# Designing a minibinder against a bacterial DUF4287 protein

This site on a bacterial DUF4287 domain-containing protein offers few large hydrophobic side chains to bury. Much of it consists of glycine, alanine, histidine, asparagine and charged residues, so a binder has to fit closely against the backbone while satisfying the polar groups it covers.

Target sequence: MPDASDRAATEKGAAVTTKPVKGPQSYFPSIEKTYGRPVEEWFKVIRSAPVKKHMEIVNWLKSEHGLGHGHANALVAYLREQDAK

Starting 94-residue minibinder: MTEEQKEFFRFYDTFKEVMKEGKARFRMRSGRVFDLDKDDDETYGKLMLIIHYLVPPENMLEESGVFTKSERYDYIARVLKAQKKRVEKEIAAQ

A model of the two together, with the target as the first chain:
Amino acid sequence: MPDASDRAATEKGAAVTTKPVKGPQSYFPSIEKTYGRPVEEWFKVIRSAPVKKHMEIVNWLKSEHGLGHGHANALVAYLREQDAK
Amino acid sequence: MTEEQKEFFRFYDTFKEVMKEGKARFRMRSGRVFDLDKDDDETYGKLMLIIHYLVPPENMLEESGVFTKSERYDYIARVLKAQKKRVEKEIAAQ
Repeated sequence: MPDASDRAATEKGAAVTTKPVKGPQSYFPSIEKTYGRPVEEWFKVIRSAPVKKHMEIVNWLKSEHGLGHGHANALVAYLREQDAK
Repeated sequence: MTEEQKEFFRFYDTFKEVMKEGKARFRMRSGRVFDLDKDDDETYGKLMLIIHYLVPPENMLEESGVFTKSERYDYIARVLKAQKKRVEKEIAAQ
């Protein structure tokens, strides 16, 4: 039994209010389409990076993996928000 | 104007204030507050995070190549100018 079924029904009722997807995650479909791999693989790449600062990681993704600036920032921004929790 | 459009123009003005005065504060409609200071290494990441909330992915400029320190702010200026034109077109059609 999916552990989210009871929760999902309740969340569906609460989510009837239209909350459009926004923020770094809203960029993930475009990232996956453009580069042909899931964002989870990009997270592994970022976690293996030889640098730690936000802009260093972004520049490294651009130089080593050919990402566009907005796409690279979305991935890094998302992970840093998740890790700060 | 919608509240979302007003929020965008407030951020547009905030970005200009950071570039001109060196620091500013931005409050999102969600209530999140960002203290933005050009001398703070975290400010660029904060600006880009806000942009990911305010600029749809289809409207983002995807530029390759490593940016110097000054080029990263020039990139933000270009993104915001392009988005401003789109928002103005929306308003004219309302």

All structures and effects on binding here come from computation, and none has been measured. Each trial modifies the best design so far and is compared with it. Target residues are always labelled as such, and all others belong to the binder.

## Helix 2 and its surroundings

The first trial, Pro56Ile, makes predicted binding much weaker. Pro56 lies in the long loop after helix 2 and only grazes target Tyr27. The variant cannot be placed reliably on the target, so contacts offer no explanation, though proline's restricted backbone may help shape the loop.

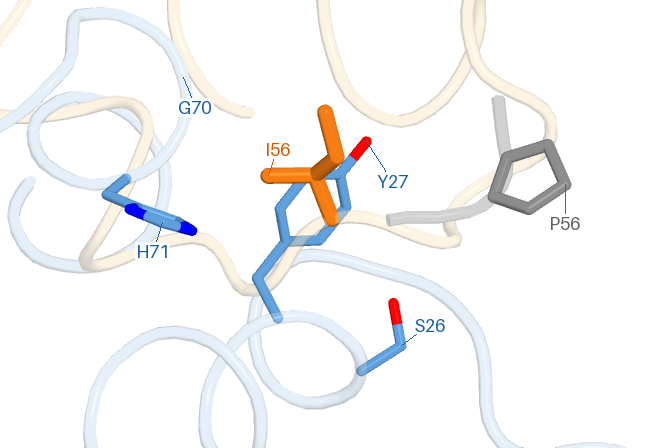
Pro56Ile overlaid on the earlier pose, with the old side chain in gray, the new one in orange, and target Ser26, Tyr27, Gly70 and His71 in blue. The close-ups each come from a single predicted structure, whose polar contacts are dashed; the description keeps to bonds found in a majority of the models.

With Leu49Tyr, computed binding goes up sharply, and the change is kept. Leucine at this helix 2 position rests against target Pro24 and Glu81. Tyrosine preserves that packing and adds a hydrogen bond to the glutamate, while Tyr44 and Met48 settle against target His69. A broad ring with a polar tip plausibly suits a patch that is part hydrocarbon and part carboxylate.

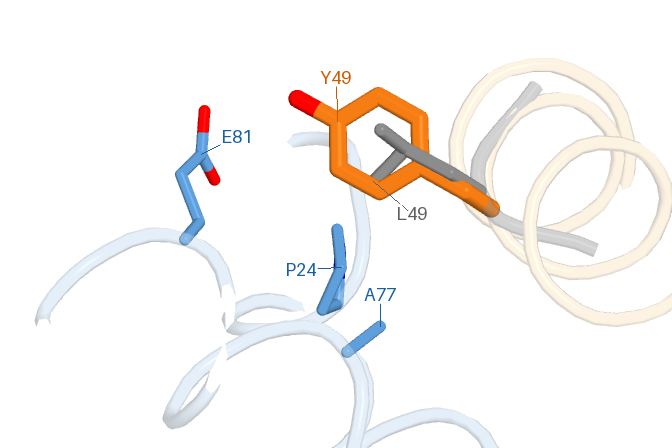
Leu49Tyr beside target Pro24, Ala77 and Glu81.

Glu4Trp/Pro56Leu sends computed binding far down. In helix 1, Glu4 gives up its salt bridge to target Lys22, and both new side chains lean on target Pro20 as the binder shifts. Either the lost charge pair or the lost proline could be responsible.

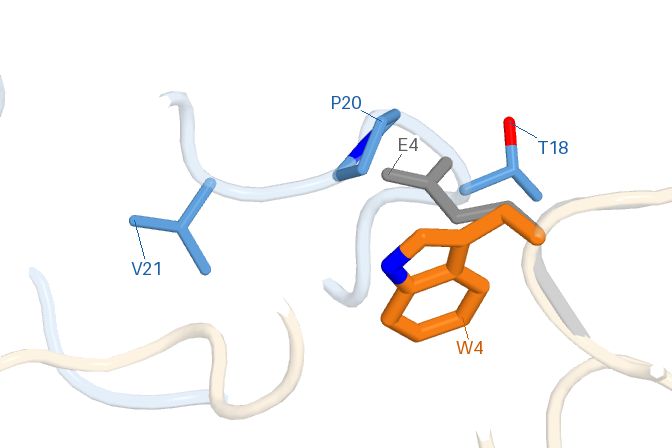
Glu4Trp near target Thr18, Pro20 and Val21, with the old binder overlaid on the new pose.

Predicted binding is much weaker for Tyr53Trp/Glu63Tyr. Tryptophan in helix 2 still covers target Lys22, Gly23 and Pro24, and loop position 63 keeps its backbone hydrogen bond to target His69. Elsewhere, Tyr49 loses its bond to target Glu81 and Met60 leaves target Gly70. Extra bulk may disturb the fit, but the direct contacts do not explain so large a drop.

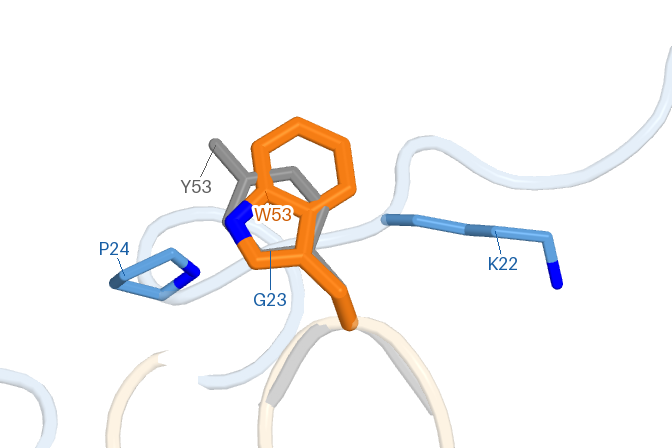
Tyr53Trp against target Lys22, Gly23 and Pro24.

## The contact faces of helices 2 and 3

Arg72His/Tyr75Phe gives stronger predicted binding, and both helix 3 changes are carried forward with Tyr49. Arg72 lay against target Met55 alone, whereas histidine also meets target Val58 and His69 and hydrogen-bonds to target Asn59. Phe75 keeps the ring contact with target His69. Tyr49, meanwhile, trades its hydrogen bond for packing against target Ala77. The richer contacts point to histidine, but this trial cannot separate the two changes.

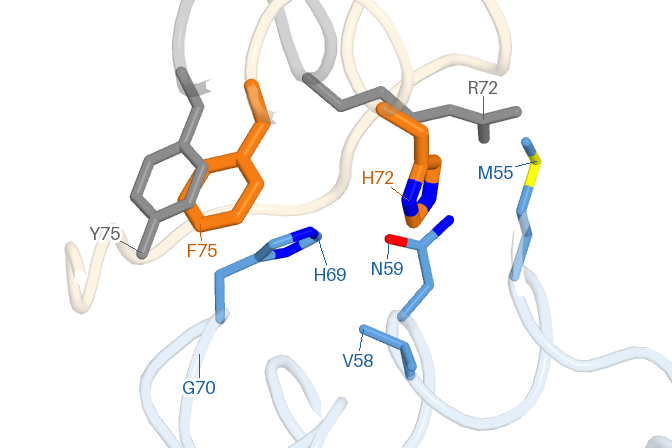
Arg72His/Tyr75Phe with target Met55, Val58, Asn59 and His69.

Computed binding goes down with Arg32His/Tyr49Asn. Arg32, on strand 2, forms a salt bridge with target Glu81, while the shorter, mostly neutral histidine finds no lasting partner. Asn49 hydrogen-bonds to that glutamate but gives up the ring's packing against target Pro24, Ala77 and Glu81. The new bond apparently cannot cover the combined losses.

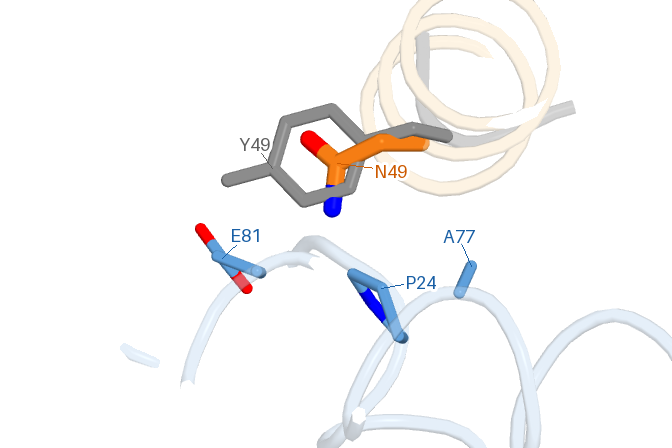
Tyr49Asn beside target Pro24, Ala77 and Glu81.

Met48Asn, in helix 2, weakens predicted binding. Like methionine, asparagine touches target Asn73, and it adds a hydrogen bond there and a contact with target His54. However, Asp41 loses its salt bridge to target Lys53, and Tyr49 comes away from target Ala77. A short amide may reach its partners only at the expense of the surrounding fit.

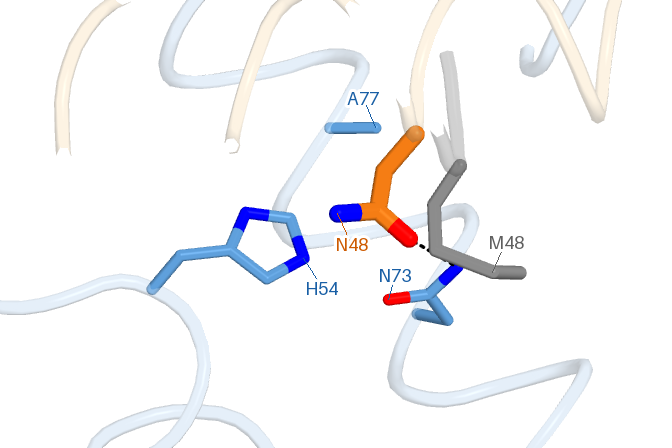
Met48Asn among target His54, Asn73 and Ala77.

After His72Glu, computed binding falls steeply. Glutamate retains the contact with target Met55 and the hydrogen bond to target Asn59, but no longer reaches target Val58 or His69. This suggests that the ring's packing matters beyond its hydrogen bond, and partly burying a carboxylate may carry a further cost.

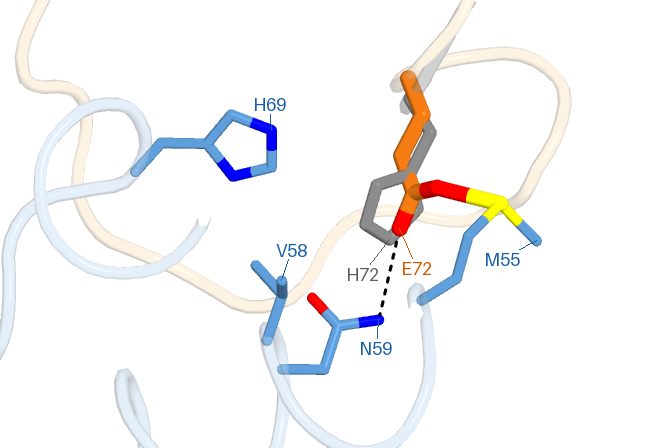
His72Glu with target Met55, Val58, Asn59 and His69.

## The long loop and helix 3

Pro57Ser/Gly65Asp leaves predicted binding far weaker. Serine stays against target Tyr27 but loses proline's contact with target Ser26. Asp65 lacks glycine's backbone hydrogen bond to target Lys62, although Val66 picks one up. The backbone bonds from Leu61 to target Gly70 and from Glu63 to target His69 also disappear. Proline restricts a backbone and glycine permits unusual turns, so either replacement could distort the loop.

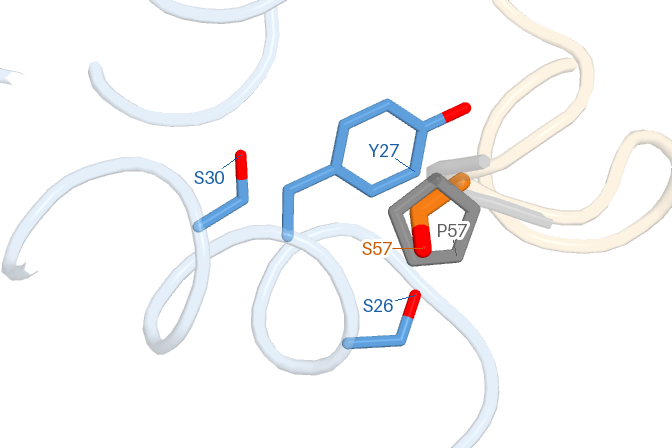
Pro57Ser near target Ser26, Tyr27 and Ser30.

For Val55Ile/His72Tyr, computed binding drops a long way. Beforehand, the backbone of loop residue Val55 bonds to target Tyr27, and His72 sits among target Met55, Val58, Asn59 and His69. Both replacements are larger and might crowd the interface, but there is no trustworthy model of the complex to check this against.

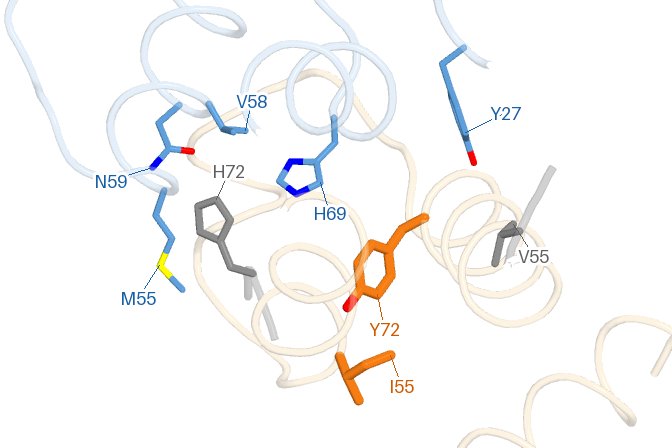
Val55Ile/His72Tyr overlaid on the earlier pose, with target Tyr27, Met55, Val58, Asn59 and His69.

His72Arg/Glu88Leu greatly weakens predicted binding. The binder shifts, and of histidine's partners arginine keeps only target Met55. Position 88, farther along helix 3, has no persistent target contact before or after, which puts suspicion on position 72.

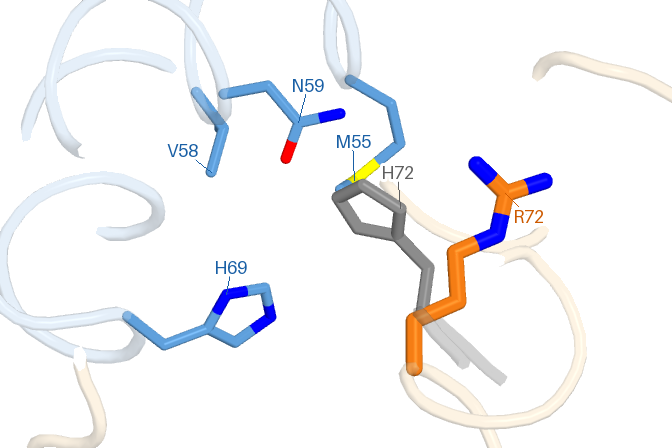
His72Arg with target Met55, Val58, Asn59 and His69.

His72Arg alone also takes computed binding far down. Again the binder moves, and position 72 loses target Val58, Asn59 and His69. A long, charged chain seems a poor substitute for a compact ring here. Because Phe75 remains, this reversal supports histidine as the source of the earlier paired gain.

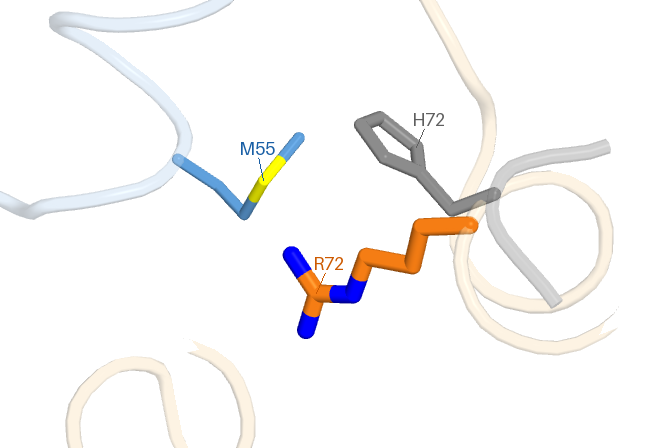
His72Arg beside target Met55, with the old binder overlaid on the new pose.

Predicted binding becomes much weaker with Val55Tyr. The backbone hydrogen bond to target Tyr27 is lost, and the new ring finds nothing stable to touch on the target. Nearby Pro57 also leaves target Ser26. Valine probably helps position the loop, so a side chain can matter even when only its backbone meets the target.

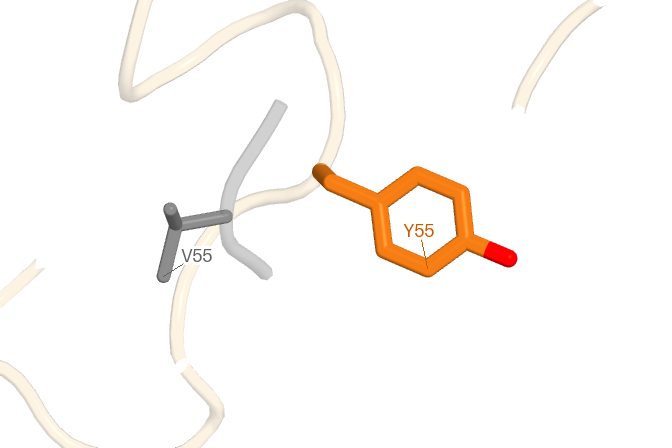
Val55Tyr with the old binder overlaid on the new pose and no target residue close enough to draw.

## Helical side chains at the centre of the site

His52Tyr brings computed binding down sharply. From helix 2, His52 nestles against target Gly23, Pro24, Tyr27, Asn73 and Ala74, bonding to the backbones of that glycine and alanine. Tyrosine keeps much of the packing but exchanges those bonds for one to the backbone of target Gly70. The salt bridge from Arg32 to target Glu81 also breaks. The longer ring probably cannot sit as histidine does.

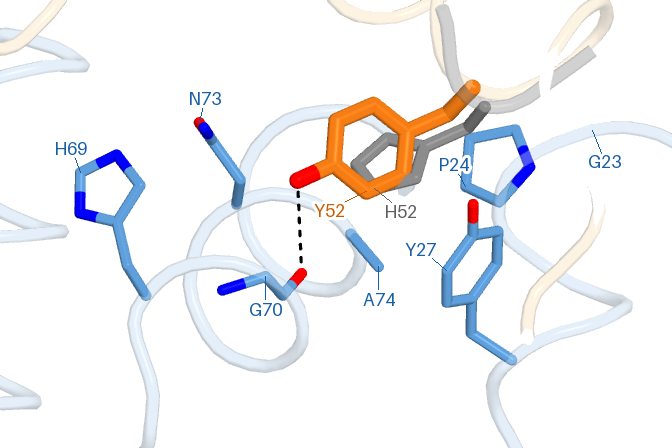
His52Tyr among target Gly23, Pro24, Tyr27, Gly70, Asn73 and Ala74.

With Tyr53Gln, predicted binding is weaker. Tyrosine spans target Lys22, Gly23 and Pro24, while glutamine touches only the glycine. A flat ring seems suited to this stretch, although the earlier tryptophan variant gives no sign that a bigger one helps.

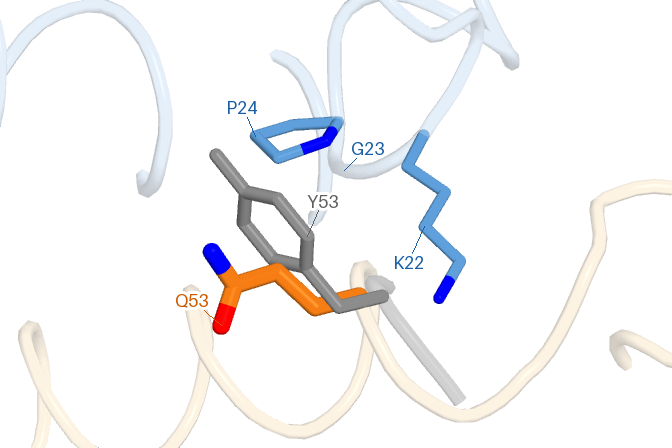
Tyr53Gln against target Lys22, Gly23 and Pro24.

Met48Gln/Phe75Gln leaves computed binding about the same, and the pair is not adopted. Gln48 maintains the packing against target Asn73, and Gln75 stays on target His69 while adding a hydrogen bond to it. Glutamine is closer to methionine in length than asparagine is, so reach may matter more than hydrophobicity at position 48. The two changes could also be offsetting each other.

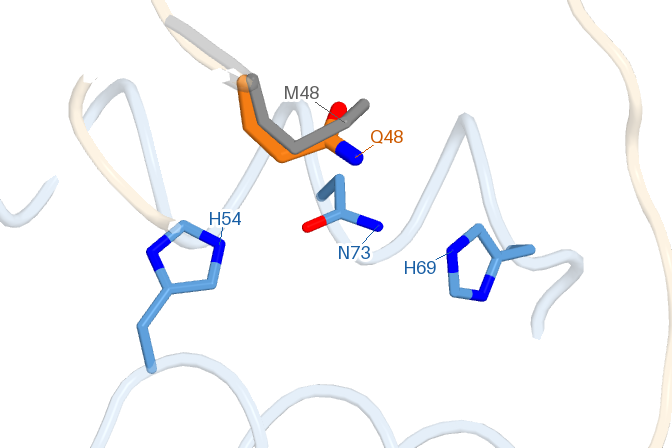
Met48Gln near target His54, His69 and Asn73.

His72Tyr by itself makes predicted binding far weaker. No dependable placement emerges, so the fate of histidine's contacts with target Met55, Val58, Asn59 and His69 is unknown. The drop does not require Val55Ile, and an aromatic ring alone appears insufficient. Together with the glutamate and arginine results, this suggests a need for histidine's combination of small size, flat shape and hydrogen bonding.

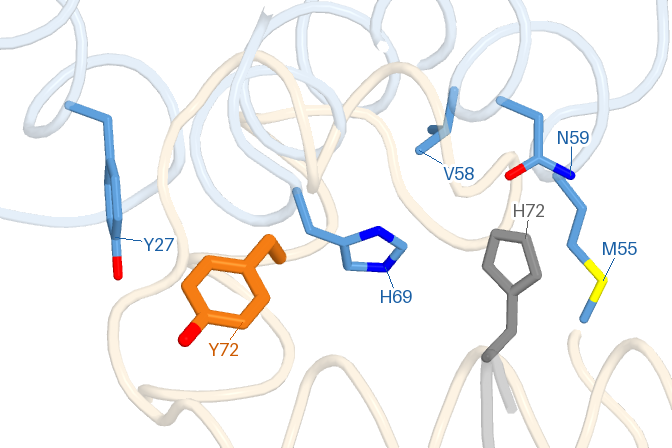
His72Tyr overlaid on the earlier pose, with target Tyr27, Met55, Val58, Asn59 and His69.

## The whole interface

The best design overall carries Leu49Tyr/Arg72His/Tyr75Phe. Its predicted binding is much stronger than that of the starting design, and its interface is modelled with confidence.

Final sequence: MTEEQKEFFRFYDTFKEVMKEGKARFRMRSGRVFDLDKDDDETYGKLMYIIHYLVPPENMLEESGVFTKSEHYDFIARVLKAQKKRVEKEIAAQ

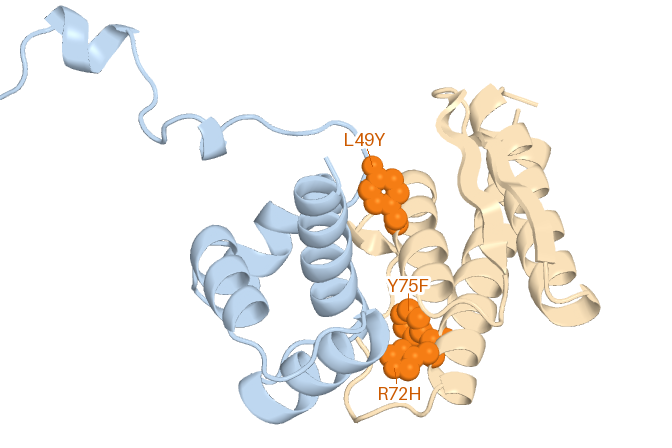
The final complex, with the target in pale blue, the binder in pale orange and the side chains changed by Leu49Tyr/Arg72His/Tyr75Phe as orange spheres.

The predictions favor rings sized to their patches. Histidine suits position 52, close against the target backbone, and position 72, where it packs among target Met55, Val58 and His69 and bonds to target Asn59. Tyrosine suits position 49, across target Pro24, Ala77 and Glu81, and position 53, over target Lys22 to Pro24. Positions 48 and 75 look more tolerant, accepting glutamine together.

Between the helices, the predictions favor keeping Val55, Pro56, Pro57 and Gly65 in a loop whose backbone bonds to the target. They also favor retaining the salt bridges from Glu4 and Arg32, although the evidence for these, as for Pro57 and Gly65, comes only from paired changes. They argue against larger rings at 52 or 72, charged replacements at 72, a short amide at 48, and added bulk in the loop.